# A helical minibinder against the DnaA C-terminal domain

A phenylalanine marks this site, sitting in a loop just past a helical methionine, with alanines, a valine and leucines extending the nonpolar surface. The target is a chromosomal replication initiator DnaA C-terminal domain-containing protein from unclassified Verrucomicrobiota, and the binder has 78 residues. All structures here are predicted, and every binding outcome is computed from them rather than measured.

Target sequence: MAMDRASAYGSEARNVAIWLAWQNSGLTLREIGSMFGGMDYAAVSQRIRRIQKRAATDKKLKRTLEMLNV

Starting binder: MRKEFIREVARYLFEIADKLLEKIKTSKFDEKKRRKFGAIALAVASILFKLFKVAVEIFPKYKAMYKAIRKIFKAASQ

A model of the two together, with the target as the first chain:
């Protein structure tokens, strides 16, 4: 209730999608931001860093990223 | 829970691929930009292909869109 709303998981899935696009597409951070609703490059960078940091301590997330990343 | 998360990830990637495909179809006067977006769209389509195993029953239109993108960019990359 207080911590886990659908928006929290949706935000994490959005961040993973941003990370995957950055890793596999050759898009710049600015291009990624424009595709995700006009997010500036700093916000994109912050979301990518959060996913990488989370993957260091979250085995399920790390496994998911490895499965999707070529 | 993991399937639901992967479904949401695929939804966001589908949105990107759809926007890229539209940009390619409407970019008539810039061949450098068309080639750039084509390569990027192909890379995103490859990610969607990996998600296909998980999403095929939930998102049948991903299969159709993926096939269309692959056809366009395989011809361009040969």
């Amino acid at each position: 209730m207080a911590m886990d709303r659908a928006s929290a998981y949706g935000s994490e899935a959005r961040n993973v999608a941003i990370w995957l696009a950055w890793q596999n597409s050759g898009l710049t951070l600015r291009e990624i931001g424009s595709m995700f609703g006009g997010m500036d490059y700093a916000a994109v960078s912050q979301r990518i860093r959060r996913i990488q940091k989370r993957a260091a301590t979250d085995k399920k997330l790390k496994r998911t990223l490895e499965m999707l990343n070529v | 829970m993991r399937k639901e998360f992967i479904r949401e990830v695929a939804r966001y990637l589908f949105e990107i691929a759809d926007k890229l495909l539209e940009k390619i179809k409407t970019s008539k006067f810039d061949e450098k930009k068309r080639r750039k977006f084509g390569a990027i769209a192909l890379a995103v389509a490859s990610i969607l292909f990996k998600l296909f195993k998980v999403a095929v029953e939930i998102f049948p239109k991903y299969k159709a869109m993926y096939k269309a993108i692959r056809k366009i960019f395989k011809a361009a990359s040969q």

Binder helix 1 runs from target Ala13 and Val16 to that pair, Met35 and Phe36. Helix 2 reaches from target Glu31, past the Ser25–Leu27 loop, to Leu68 and Val70. Each round mutates the baseline, the best design so far, and is judged against it.

## Helix 1 and the margins of the interface

In round 1, I6V+F59Y is predicted to bind about as well as the baseline. Binder Ile6 only grazes target Met67, and the shorter valine loses that touch. Position 59, on helix 3, has no stable target contact with either ring. Neither mutation is kept.

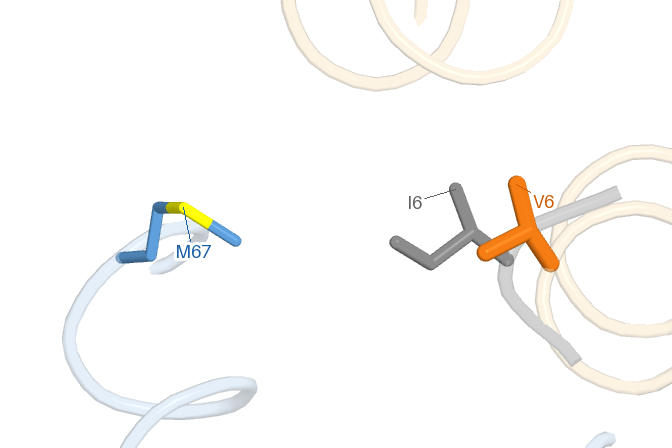
I6V near target Met67, with the old side chain in gray, the new one in orange and the target in blue. In every panel, a dashed line is a polar contact in that particular model; the text goes by what most predictions agree on, which may be fewer bonds.

Round 2, F5L+L13K+I40K, produces weaker predicted binding. In the baseline, binder Phe5 lies against target Glu12, Ala13 and Val16, Leu13 against target Ala17, and Ile40 against target Leu27. The variant cannot be placed reliably and is dropped. Burying two lysine charges is a plausible cause, though the mutations are not separated.

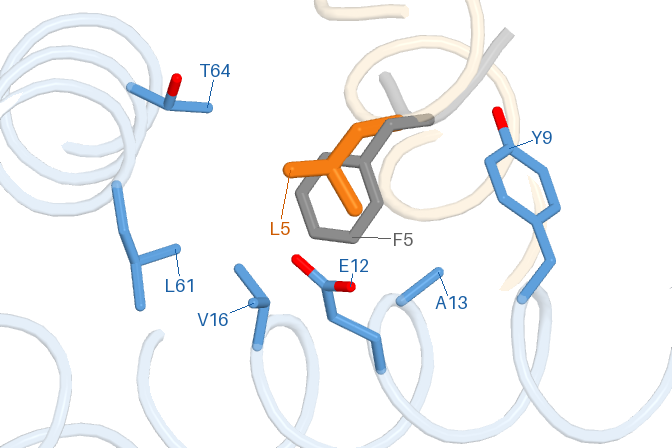
F5L among target Tyr9, Glu12, Ala13 and Val16.

The round 3 variant, E8H+K36Y+K50W, is expected to bind less strongly. Binder Glu8 only brushes target Ala13, but Lys36 forms a salt bridge with target Glu31, and Lys50 rests on target Leu68 and Val70. Tyrosine cannot supply that charge, and tryptophan may be too bulky. With no trustworthy pose, both explanations remain inferences, and the baseline stands.

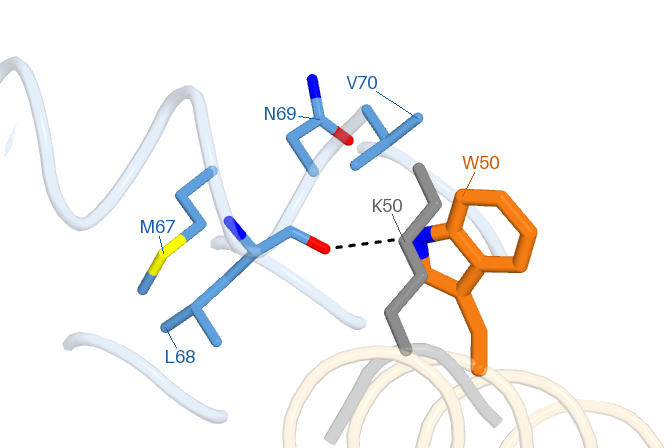
K50W beside target Met67, Leu68, Asn69 and Val70.

With M1S+F5L in round 4, the modelled binder holds the target about as tightly. Either residue at position 1 skims target Tyr9. Leu5 keeps target Glu12 and Ala13 while giving up Val16, so the ring seems dispensable, which shifts suspicion in round 2 toward the lysines. The pair is not carried forward.

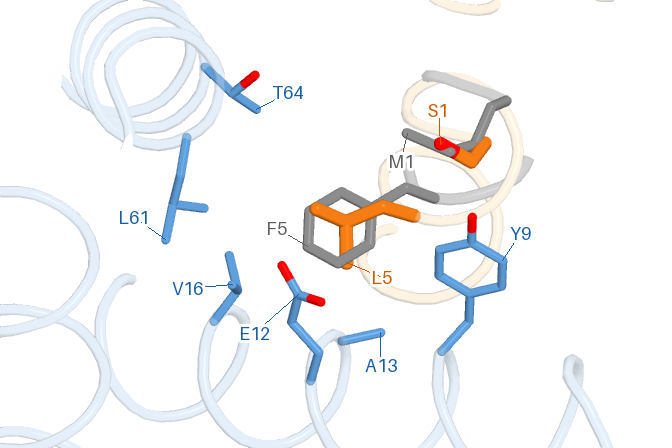
F5L and M1S with target Tyr9, Glu12, Ala13 and Val16.

In round 5, I16H+L20R is predicted to lower affinity. Binder Ile16 covers target Met35 and Phe36, and binder Leu20 shares the methionine. No dependable pose emerges for the variant, which is discarded. Polar and charged side chains probably suit this greasy patch poorly.

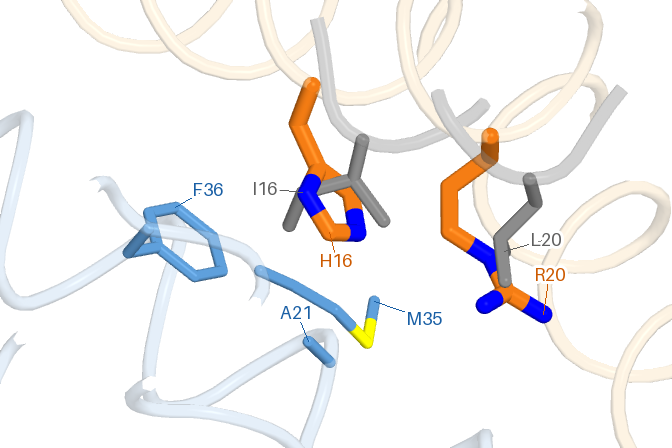
I16H and L20R facing target Ala21, Met35 and Phe36.

## Around target Glu31 and the binder's N-terminus

For predicted binding, F37Y in round 6 is neutral. Binder Phe37, on helix 2, hardly reaches target Glu31, and tyrosine makes no lasting contact. Binder Met1 picks up target Met67, but the baseline stays.

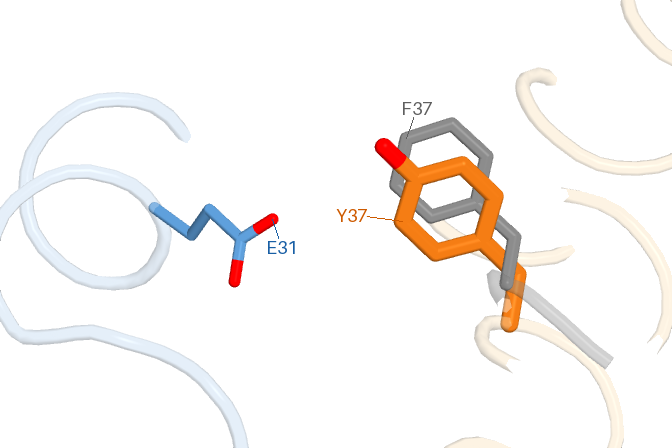
F37Y near target Glu31.

In round 7, V9I+K36R is predicted to bind better than the baseline. Binder Arg36 retains the salt bridge to target Glu31 and adds a hydrogen bond to the target's Gly26 backbone, as a guanidinium group's several donors allow. Ile9 keeps valine's contacts with target Ala13 and Val16 but not Ala17, while binder Phe5 loses target Val16. The added bond is an attractive explanation, although either mutation could contribute. Both enter the baseline.

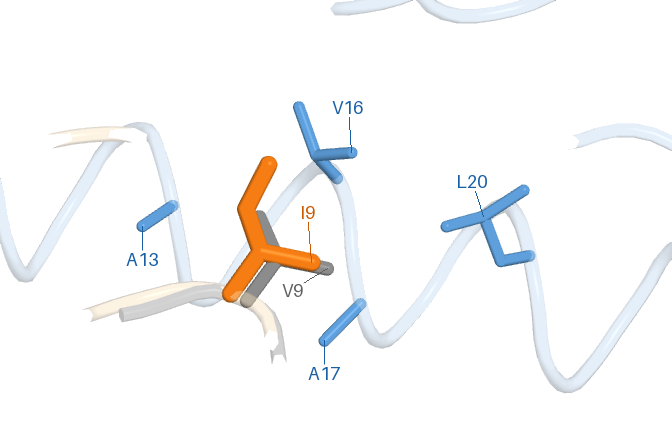
V9I against target Ala13, Val16, Ala17 and Leu20.

Round 8, R2I+R36N+I40V, leaves computed binding essentially unaltered. Asn36 loses both of arginine's polar links, Val40 lets go of target Ser25 and Leu27, and Ile2 grazes target Lys60 where arginine had no steady partner. The pose also shifts: binder Phe5, Ile9 and Leu13 gain target Leu61, Leu68 and Leu20 respectively, while binder Tyr12 and Ile47 lose some packing. The gains may offset the losses, and the variant is not kept.

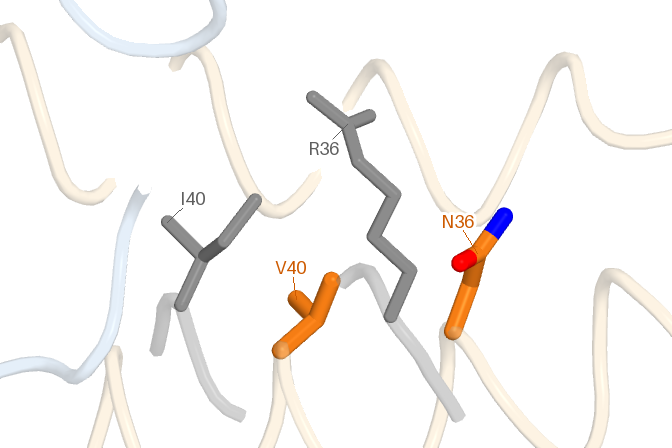
R36N and I40V, with the old binder laid onto the new pose and no target residue near enough to draw.

The round 9 variant, R2F+K33R+M65R, is predicted to bind far more strongly. Phe2 lightly touches target Thr64, and binder Lys50 gains packing against target Asn69. Binder positions 33 and 65 have no stable target contact before or after. These small changes do not explain so large a gain, and no single mutation can take the credit. All three join the baseline.

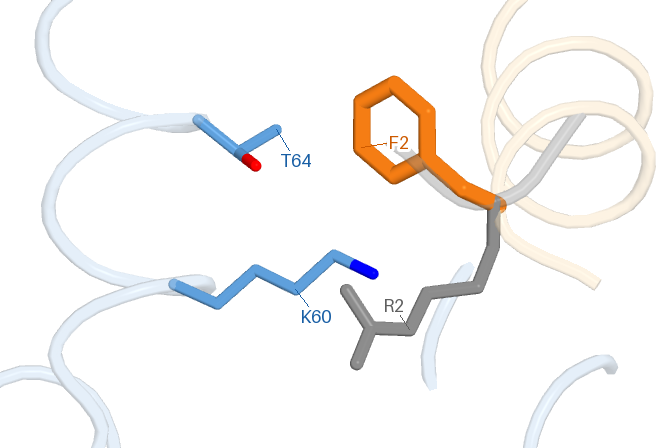
R2F near target Lys60 and Thr64.

## Helix 2 and the target's C-terminus

With Y12I+F37Y+I47K in round 10, the binder is modelled as binding less tightly. Ile12 keeps tyrosine's target partners, Ala13, Arg14 and Phe36, and adds Ala17, while Tyr37 loosens the contact with target Glu31. Lys47 exchanges isoleucine's packing on target Leu20 and Asn24 for contact with Asn69 and a hydrogen bond to the Leu68 backbone. Nearby, binder Lys50 loses those last two partners and moves to target Val70. The new polar bond may not repay the lost packing, and the baseline holds.

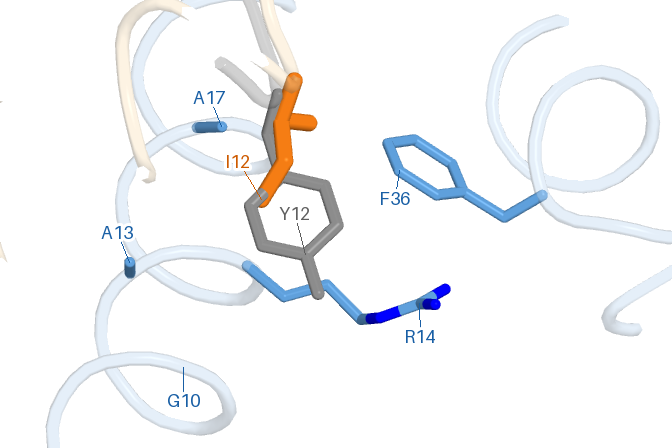
Y12I among target Ala13, Arg14, Ala17 and Phe36.

In round 11, L51V is computed to enhance affinity. Valine still sits against target Leu68, as leucine did, and binder Val54 now reaches that residue too, although Lys50 stops packing against target Asn69. The smaller side chain may let this end of helix 2 settle closer. This mutation earns the credit alone and is carried forward.

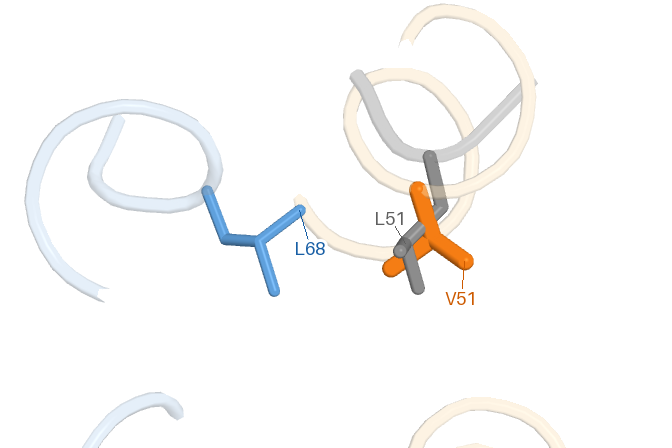
L51V against target Leu68.

For predicted binding, R34F in round 12 is strongly detrimental. Neither side chain makes steady contact with the target, yet binder Phe2 loses target Lys60 and binder Lys50 loses target Leu68. The effect seems indirect, perhaps through charge or the seating of helix 2, but local contacts cannot settle it. Arg34 stays.

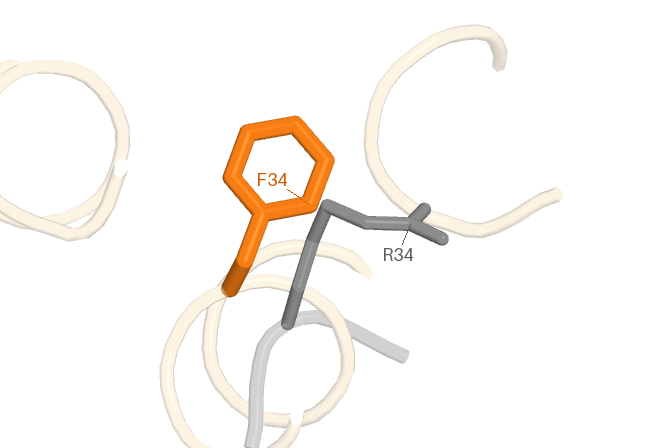
R34F, with no target residue close enough to be shown.

## The patches at target Phe36, Leu20 and Tyr9

In round 13, Y12I+I47K is predicted to bind far worse than the baseline. Ile12 again keeps tyrosine's partners and adds target Ala17. Lys47 retains target Leu20 and Asn24 but trades Val70 for a hydrogen bond to the Asn69 backbone, and binder Lys23 leaves target Met35. Similar neighbours need not mean similar energy: isoleucine lacks the broad aromatic face, and lysine is costly to strip of water. Either could matter, and both are dropped.

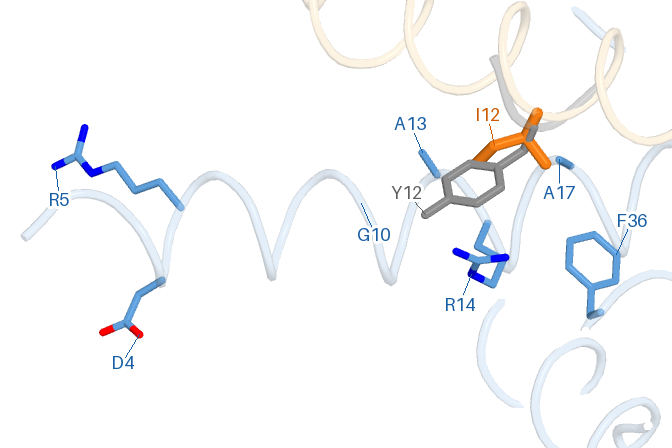
Y12I with target Gly10, Ala13, Arg14, Ala17 and Phe36.

Round 14, I16V+I40L+I47K, produces much weaker modelled binding. Val16 still meets target Met35 and Phe36, but Leu40 loses target Ser25, and binder Arg36 loses its bond to target Gly26. Lys47 keeps target Leu20 and swaps packing on Asn24 and Val70 for hydrogen bonds to Asn69 and the Gln23 backbone. Lysine here is a recurring suspect, though the loosened hold on the target loop could also count. The baseline is unchanged.

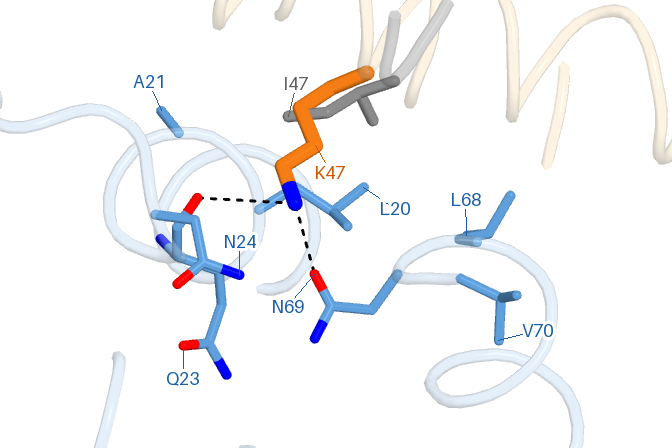
I47K among target Leu20, Gln23, Asn24, Asn69 and Val70.

The round 15 variant, F2D+F37Y, is expected to bind about as strongly. Position 2 leaves target Lys60 to pack against and hydrogen-bond with Tyr9, while Tyr37 replaces packing on target Glu31 with a hydrogen bond. Binder Met1 gains target Met67 as binder Lys23 loses target Met35. These look like even trades at the rim, and neither mutation is kept.

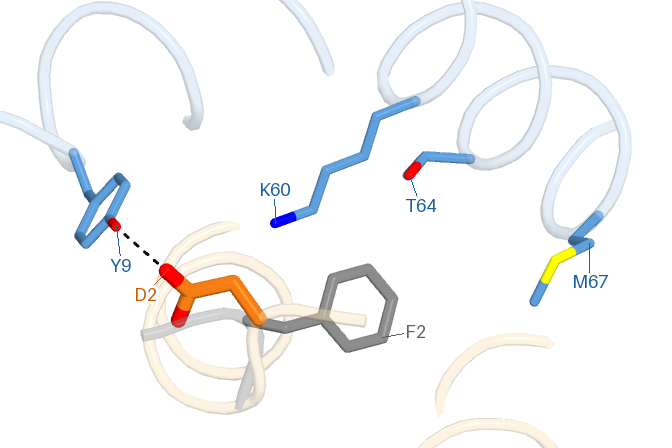
F2D near target Tyr9, Lys60, Thr64 and Met67.

With I6V+Y12I+F37Y in round 16, the binder is predicted to bind far less tightly. Val6 loses glancing contacts with target Thr64 and Leu68, Tyr37 releases target Glu31, and Ile12 keeps target Ala13, Arg14 and Phe36. Since I6V and F37Y appear in neutral variants, losing the Tyr12 ring is the likeliest cause, though it is never tested alone. The variant is dropped.

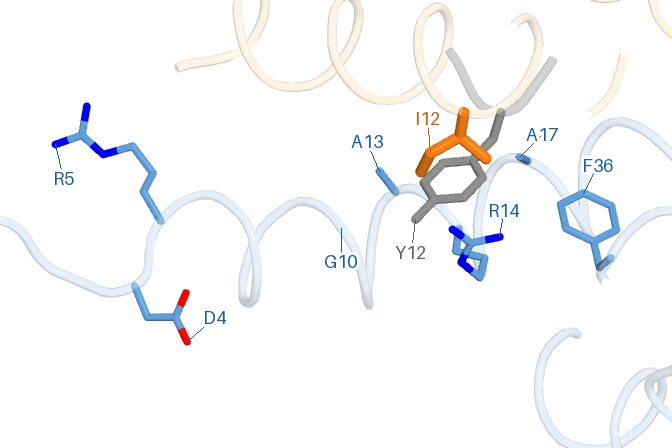
Y12I beside target Ala13, Arg14, Ala17 and Phe36.

## The whole interface

The best design is the round 11 baseline, R2F+V9I+K33R+K36R+L51V+M65R. It has a confidently modelled interface and is predicted to bind far better than the start.

Final binder: MFKEFIREIARYLFEIADKLLEKIKTSKFDEKRRRRFGAIALAVASILFKVFKVAVEIFPKYKARYKAIRKIFKAASQ

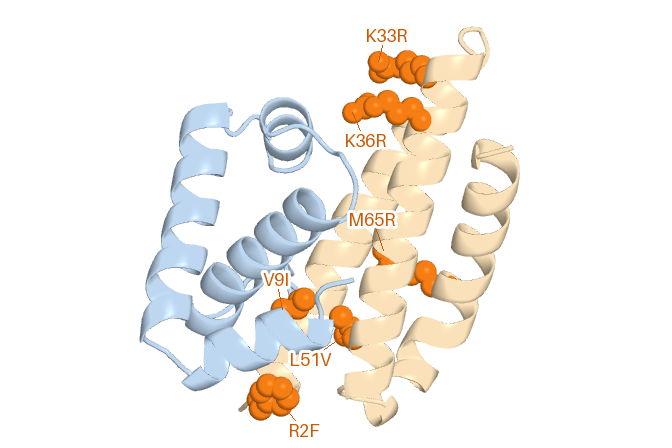
The final complex, with the target in pale blue, the binder in pale orange and side chains that differ from the start as orange spheres.

The predictions favor a largely nonpolar face on binder helix 1: isoleucine at 9 and leucine at 13 over the target's Ala13–Ala17 stretch, tyrosine at 12 against target Arg14 and Phe36, and aliphatic residues at 16 and 20 over target Met35. Position 5 accepts leucine or phenylalanine, and positions 2 and 37 appear permissive.

On helix 2 they favor arginine at 36, bridging target Glu31 and Gly26, isoleucines at 40 and 47, lysine at 50, and compact valines at 51 and 54 around target Leu68. They disfavor phenylalanine in place of binder Arg34, despite its lack of target contact. On the evidence of combined mutations, they also disfavor isoleucine at 12 and polar or charged residues at 13, 16, 20, 40 and 47, even where new hydrogen bonds form.